# Tuning a nanobody against a Morganella helix-turn-helix protein

The starting design is a nanobody that rests all three binding loops on the helices of its target, a helix-turn-helix transcriptional regulator from Morganella morganii.

Target: MSLNQSDRMSLNKSAGALIRDLRKKKKISGEVLAGFVGVTQQQISRYERGETELTLGKLQEIAGFLGLSFWQFTDLLYSYHIKYINKK

Starting nanobody: QVQLQESGGGLVQAGGSLRLSCAASGSTDNIFVMGWYRQAPGKEREFVAGILALRTTDYADSVKGRFTISRDNDTVYLQMNSLKPEDTAVYYCAAGDLQLGYRPEDMAYWGQGTQVTVSS

Backbone model:
């Protein structure tokens, strides 16, 4: 097995999908999240679809808005990503 | 579907310890939350301990410091130390998909329960 660009894109997609799922469960619109983060709603959508990479600082900011410490978010992301890539 | 199988219940004297196990099988891909609940006769089912991912845990105040929840993949454990007669109940394992709470009505799957009896 070799790691490549698509493996990095897979983690990026997992992070975005997790952000979206958590946002929806808290009934927060993409507009509200965008306002907090200081970006456009379109940019939030790109983050959530994994089309743009997130820095660690941005992840911490978003996780905090969603009510999670950075480490709680990363624990959840690890579990989420493992299930995502091990589907099949 | 997901099936949950509890084990480890039994009779123990006050001050003793027990370790409960719960293995999830079937279509477990979307299980993120697992937890333990208990129900004493004539009372409502109550939350005991929960684990969100692999390490994010929460506990009822009545068991904090005495009980420890842990998880290895789709198997969750409850280590119960310093047991008291008021811990006597049927203990249930439950599992849910991605969620940020442990309300019983939000848990999608339930085990059949295992009896824990603590004698004085």
């Amino acid at each position: 097995m070799s790691l490549n660009q698509s493996d990095r894109m897979s983690l990026n997609k997992s992070a975005g999908a997790l952000i979206r799922d958590l946002r929806k469960k808290k009934k927060i619109s993409g507009e509200v999240l965008a306002g907090f983060v200081g970006v456009t709603q379109q940019q939030i959508s790109r983050y959530e679809r994994g089309e743009t990479e997130l820095t660690l600082g941005k992840l911490q900011e978003i996780a905090g808005f969603l009510g999670l410490s950075f480490w709680q978010f990363t624990d959840l992301l690890y579990s989420y990503h493992i299930k995502y890539i091990n589907k099949k | 579907q997901v099936q949950l199988q509890e084990s480890g219940g039994g009779l123990v004297q006050a001050g003793g310890s027990l370790r409960l196990s719960c293995a999830a099988s079937g279509s477990t891909d979307n299980i993120f939350v697992m937890g333990w609940y208990r129900q004493a006769p004539g009372k409502e089912r109550e939350f005991v301990a929960g684990i969100l991912a692999l390490r994010t845990t929460d506990y009822a105040d009545s068991v904090k410091g005495r009980f420890t929840i842990s998880r290895d993949n789709d198997t969750v454990y409850l280590q119960m130390n310093s047991l008291k007669p008021e811990d006597t109940a049927v203990y249930y394992c439950a599992a849910g998909d991605l969620q940020l709470g442990y309300r019983p009505e939000d848990m999608a799957y339930w085990g059949q329960g295992t009896q824990v009896t603590v004698s004085s």

CDR1 lies against the target's Ser79, Tyr80 and Lys83, CDR2 against its Asp75, Leu76 and Tyr78, and CDR3 against its Leu22, Lys25 and Lys26. Numbering is sequential along each chain, and every mutation is in the nanobody. All structures and binding effects here are computed, not measured.

## CDR2 around the target's Asp75

What does lysine in place of Leu54 do?

Prediction: It is harmless. Packing on the target's Tyr78 gives way to a backbone hydrogen bond with Asp75, apparently an even trade. The starting design stays.

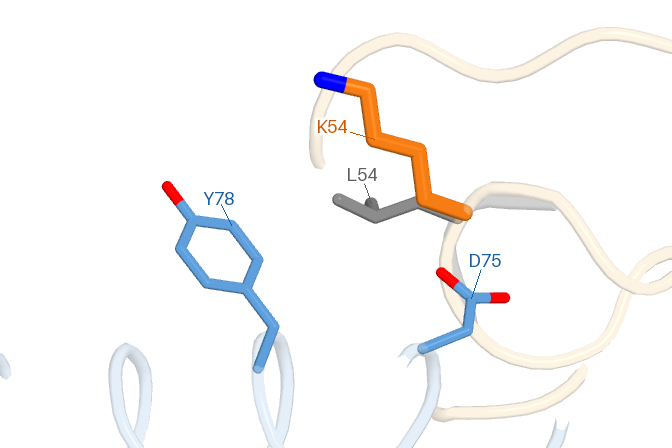
Lysine in place of Leu54 near Asp75 and Tyr78, with the old side chain gray, the new one orange and target residues blue. In every panel, a dashed line is a polar contact in that particular model; the discussion ignores those that don't recur across predictions.

What about arginine in place of Leu54, with isoleucine in place of Arg55?

Prediction: The pair is helpful and becomes the best design so far. Arg54 keeps the packing on the target's Tyr78 and adds a backbone hydrogen bond to Asp75. Ile55 retains its own bond to Asp75 and now packs there too. Either mutation could be responsible.

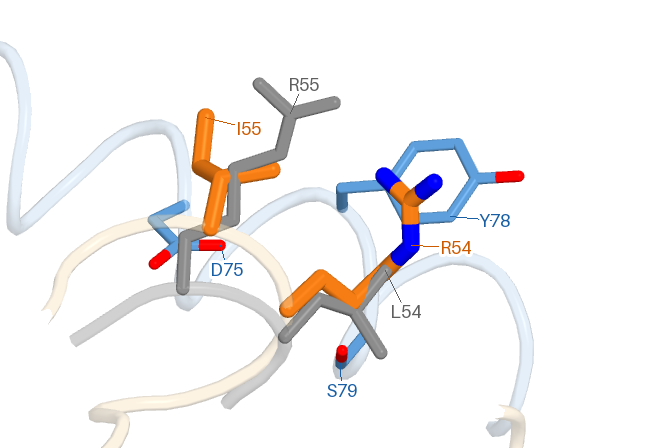
Arginine in place of Leu54 and isoleucine in place of Arg55, near Asp75, Tyr78 and Ser79.

How does histidine in place of Leu52 fare?

Prediction: It binds worse, with no reliable pose, so Leu52 stays. Leucine packs against the target's Gln72 and Leu76, a spot that may not suit a polar ring.

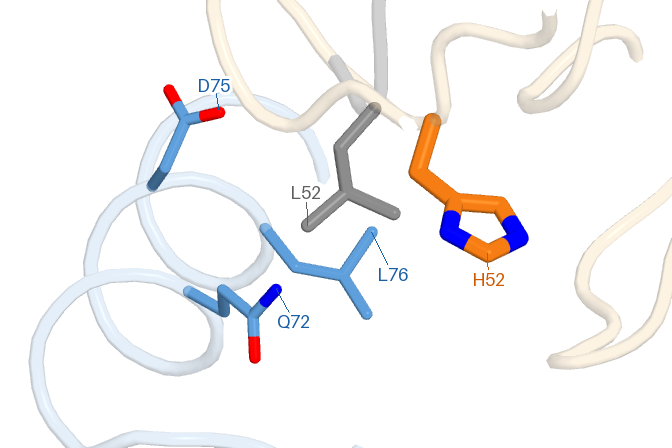
Histidine in place of Leu52, near Gln72, Asp75 and Leu76.

Does valine in place of Arg54 matter?

Prediction: Affinity is about unchanged, and Arg54 stays. Valine preserves the contacts with the target's Asp75 and Tyr78, although Ile55 loses its packing. Positive charge seems dispensable here at this stage.

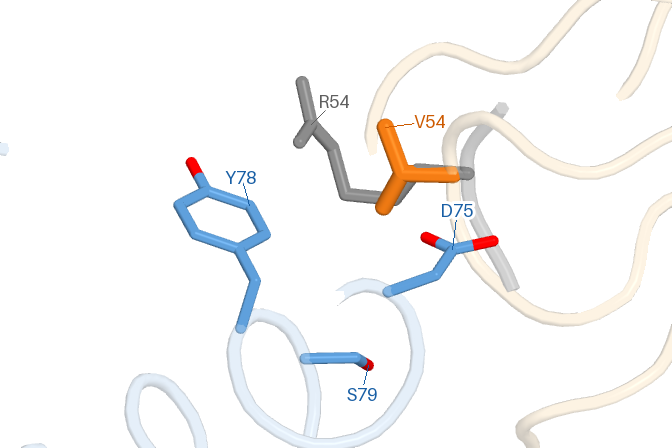
Valine in place of Arg54, near Asp75, Tyr78 and Ser79.

## The loops around the target's Leu76

What follows from aspartate in place of Phe32 and phenylalanine in place of Arg54?

Prediction: This step hurts and is dropped. The complex cannot be modelled with confidence. Phe32 covers the target's Leu76, Ser79, Tyr80 and Lys83, where burying a charge could be costly, though the other mutation may share the blame.

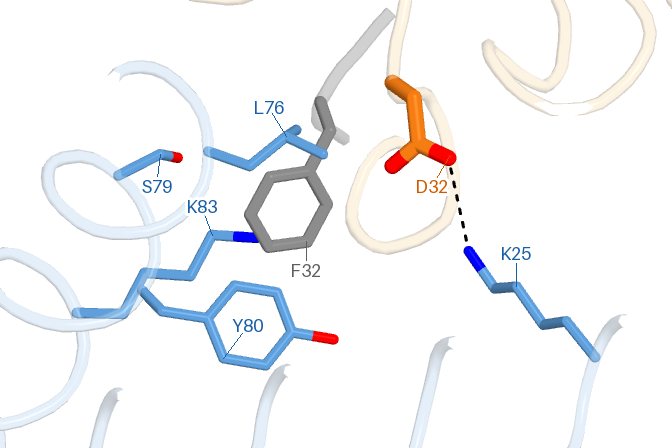
Aspartate in place of Phe32, near Leu76, Ser79, Tyr80 and Lys83.

And glutamate in place of Leu52, with tyrosine in place of Leu100?

Prediction: The pair is harmful, yields no dependable pose and is discarded. Leu52 packs on the target's Gln72 and Leu76, and Leu100 on its Lys26 and Leu68. Glutamate might be repelled by nearby Asp75, but the effects cannot be separated.

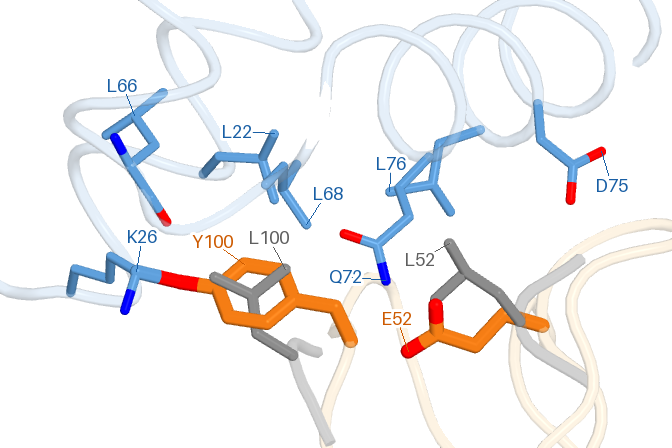
Glutamate in place of Leu52 and tyrosine in place of Leu100, with Leu22, Lys26, Asp75 and Leu76.

How about methionine in place of Phe32 and asparagine in place of Thr56?

Prediction: Binding is much the same, so neither is kept. Met32 covers the old patch except for the target's Lys83. Asn56 preserves the hydrogen bonds to Asp75 and adds packing on it and Gln72.

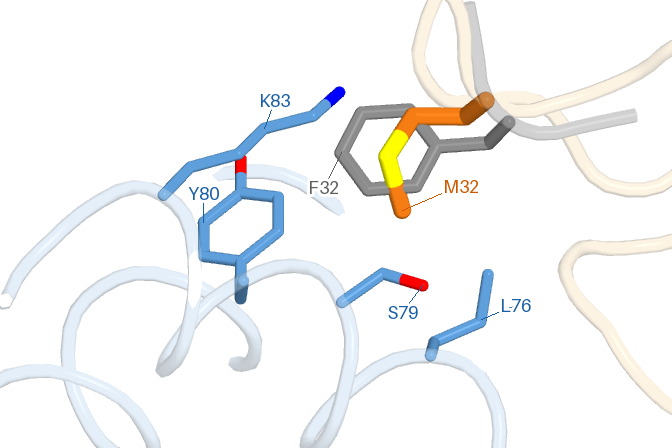
Methionine in place of Phe32, near Leu76, Ser79, Tyr80 and Lys83.

What happens with leucine in place of Phe32 and glycine in place of Ala53?

Prediction: Together they enhance affinity, and both carry forward. Leu32 packs only on the target's Tyr80, and Gly53 just grazes Asp75 and Leu76, where alanine packed. However, Arg54 gains a salt bridge to Asp75 and Ile55 reaches the target's Trp71. Smaller side chains may let CDR2 settle differently, though some backbone hydrogen bonds are lost.

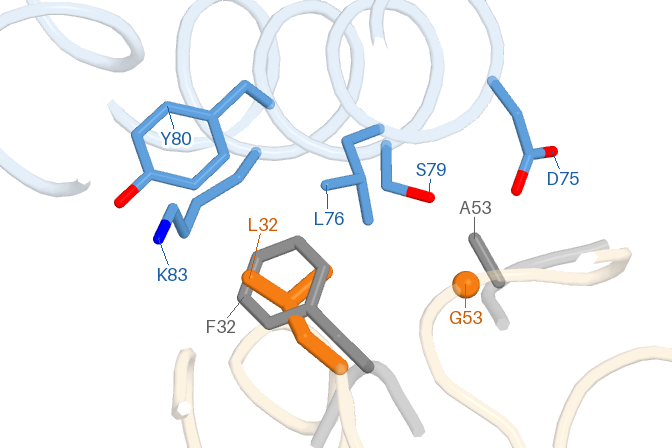
Leucine in place of Phe32 and glycine in place of Ala53, near Asp75, Leu76 and Tyr80.

What do serine in place of Asn30 and arginine in place of Ile55 do?

Prediction: They reduce affinity sharply, leave the pose uncertain and are dropped. Asn30 hardly meets the target, whereas Ile55 packs on its Trp71, Gln72 and Asp75. Losing that packing is a plausible cause, but this step does not isolate it.

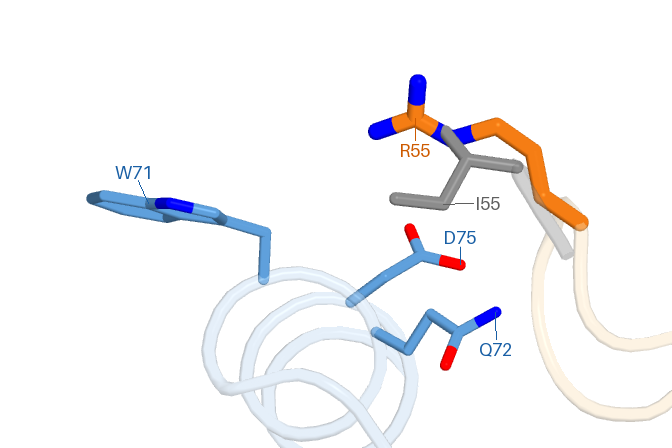
Arginine in place of Ile55, near Trp71, Gln72 and Asp75.

What about lysine in place of Asn30 and phenylalanine in place of Leu52?

Prediction: The effect is neutral, and the best design so far stands. In a shifted pose, Lys30 forms a salt bridge with the target's Asp21, and Phe52 extends from Leu76 to Leu68 and Gln72. Packing lost by the nanobody's Ile55, Thr56 and Leu98 may offset these gains.

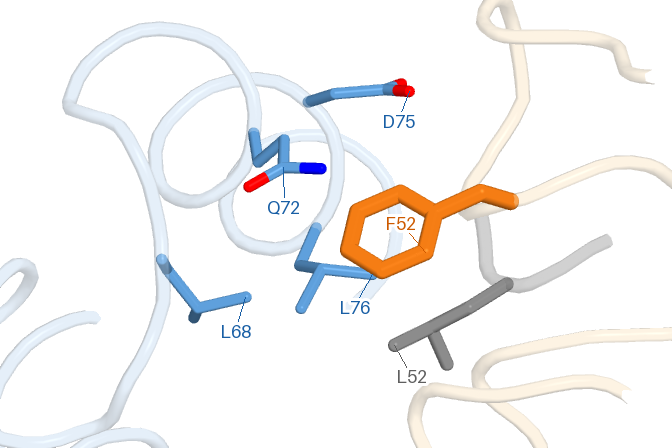
Phenylalanine in place of Leu52, near Leu68, Gln72 and Leu76.

## CDR3 beside the target's Leu22

How do methionine in place of Leu52 and tyrosine in place of Leu100 fare?

Prediction: The design binds worse and is set aside. Met52 still meets the target's Leu76, and Tyr100 its Leu22 and Lys26. Beyond Leu98 slipping off the target's Asp21, the contacts offer little explanation.

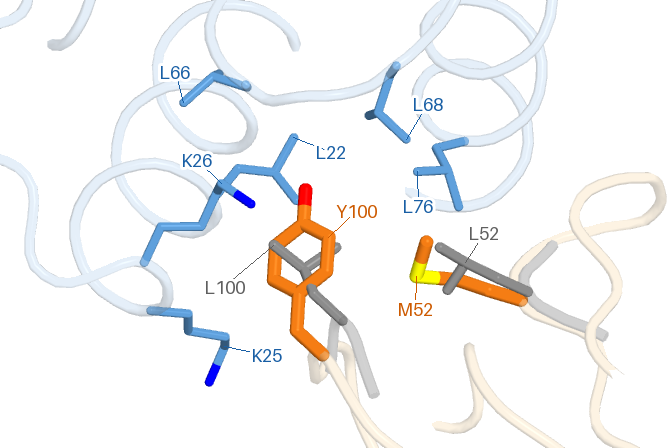
Methionine in place of Leu52 and tyrosine in place of Leu100, with Leu22, Lys26 and Leu76.

What does phenylalanine in place of Leu98 do?

Prediction: It hurts, so Leu98 stays. The ring keeps leucine's contacts with the target's Asp21 and Leu22 and adds Leu18, Lys25 and Tyr80. Touching more is evidently not enough, and the ring may fit awkwardly.

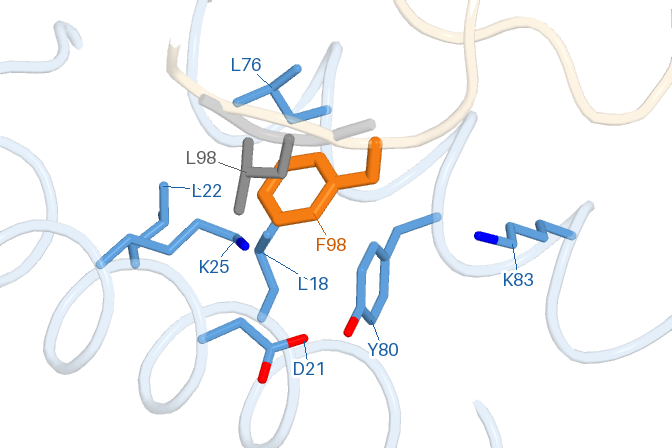
Phenylalanine in place of Leu98, near Leu18, Asp21, Leu22, Lys25 and Tyr80.

## CDR1 and the target's Tyr80

What comes of leucine in place of Asp29?

Prediction: It greatly enhances affinity, giving a new best design so far. Aspartate only brushes the target's Lys83 and Asn86, while leucine packs against Tyr80, Lys83 and Tyr84. Those rings and the lysine's hydrocarbon stem likely welcome a nonpolar partner. The pose shifts, with Thr28's backbone bonding to Lys83 and Leu32 moving from Tyr80 to Leu76.

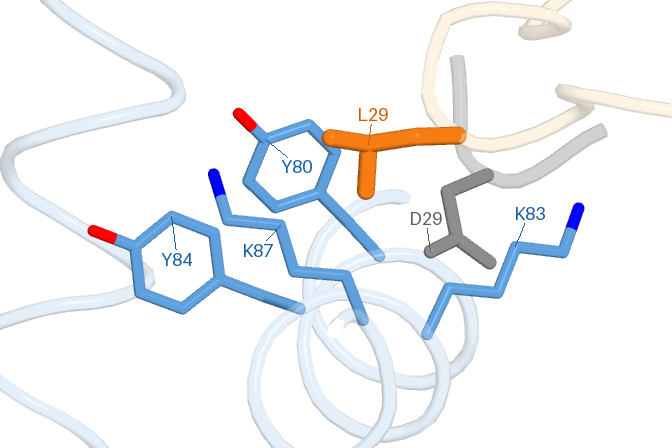
Leucine in place of Asp29 near Tyr80, Lys83 and Tyr84, with the old binder laid onto the new pose.

And methionine in place of Leu32?

Prediction: Binding is much worse, so Leu32 stays. Methionine reaches beyond the target's Leu76 to Ser79 and Tyr80, but the pose moves. Leu29 loses Tyr80 and Lys83, and Thr28 loses its hydrogen bond. Methionine was tolerated in an earlier pair, so the trouble may be competition with Leu29.

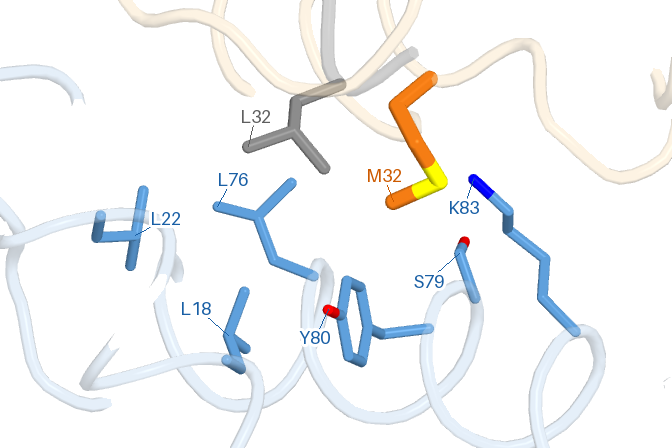
Methionine in place of Leu32, near Leu76, Ser79, Tyr80 and Lys83.

## The flanks at the target's Leu68 and Tyr78

What does tyrosine in place of Leu100 do on its own?

Prediction: It is very harmful and is not kept. Tyrosine retains packing on the target's Leu22 and Leu68, adds Lys26 and hydrogen-bonds to the backbone of Leu66. These contacts do not explain the loss, but both earlier designs with Tyr100 also fared worse.

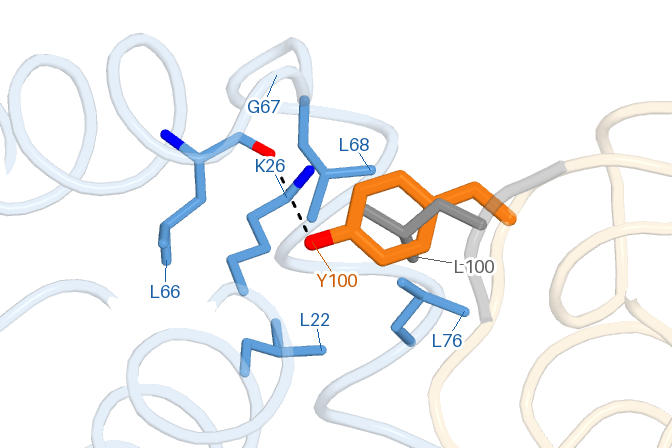
Tyrosine in place of Leu100, near Leu22, Lys26, Leu66 and Leu68.

What about valine in place of Leu32 and serine in place of Arg54?

Prediction: The pair hurts badly and is dropped. Val32 still touches the target's Leu76. Ser54 hydrogen-bonds to Asp75 but gives up the salt bridge and the packing on Tyr78. Those losses may matter, though valine's shorter reach could too.

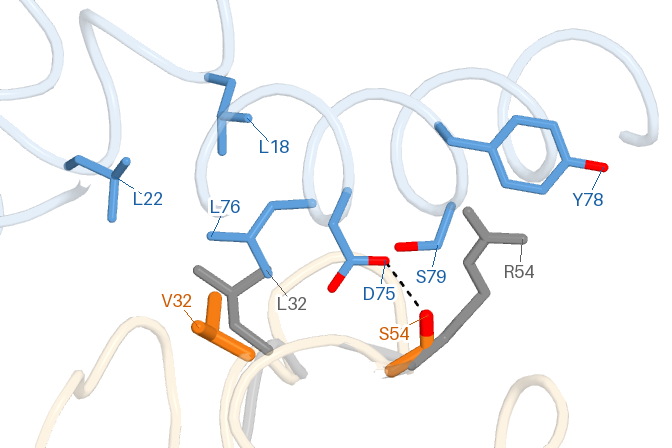
Valine in place of Leu32 and serine in place of Arg54, near Asp75, Leu76 and Tyr78.

## What this target wants

The best design overall carries Leu29, Leu32, Gly53, Arg54 and Ile55. It is predicted to bind far better than the start, with a confidently modelled interface.

Final nanobody: QVQLQESGGGLVQAGGSLRLSCAASGSTLNILVMGWYRQAPGKEREFVAGILGRITTDYADSVKGRFTISRDNDTVYLQMNSLKPEDTAVYYCAAGDLQLGYRPEDMAYWGQGTQVTVSS

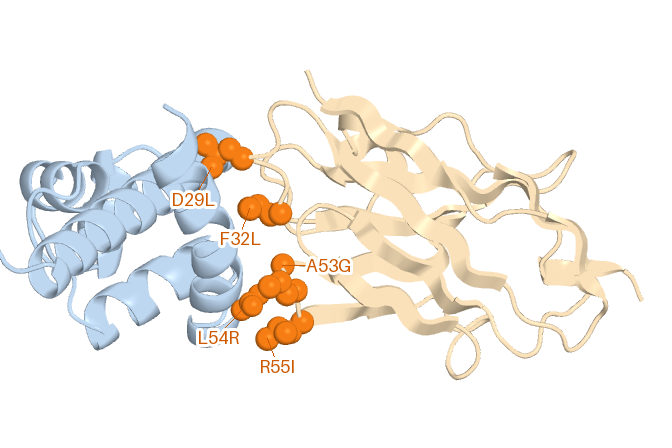
The final complex, with the target pale blue, the nanobody pale orange and side chains that differ from the start as orange spheres.

The predictions favor nonpolar side chains of moderate size. Leucine at nanobody position 29, against the target's Tyr80, Lys83 and Tyr84, is the clearest single gain. Leucines at 32 and 52 cover the target's Leu76, Leu98 rests on its Asp21 and Lys25, and Leu100 on its Leu22 and Leu68.

Around the target's Asp75, the favored CDR2 combines Gly53, Arg54 and Ile55, supplying packing, a backbone hydrogen bond and a salt bridge, although each residue arrived in a paired step. Position 54 tolerated valine early on. The nanobody's Thr28 and Asp74 hold the target's Lys83, and its Asp97 holds Lys25.

The predictions argue against phenylalanine at 98, tyrosine at 100, histidine at 52, and methionine at 32 once Leu29 is present. Acidic residues at 32 or 52 also look risky, though they were tried only in pairs. On this surface, extra contacts alone do not promise better predicted binding.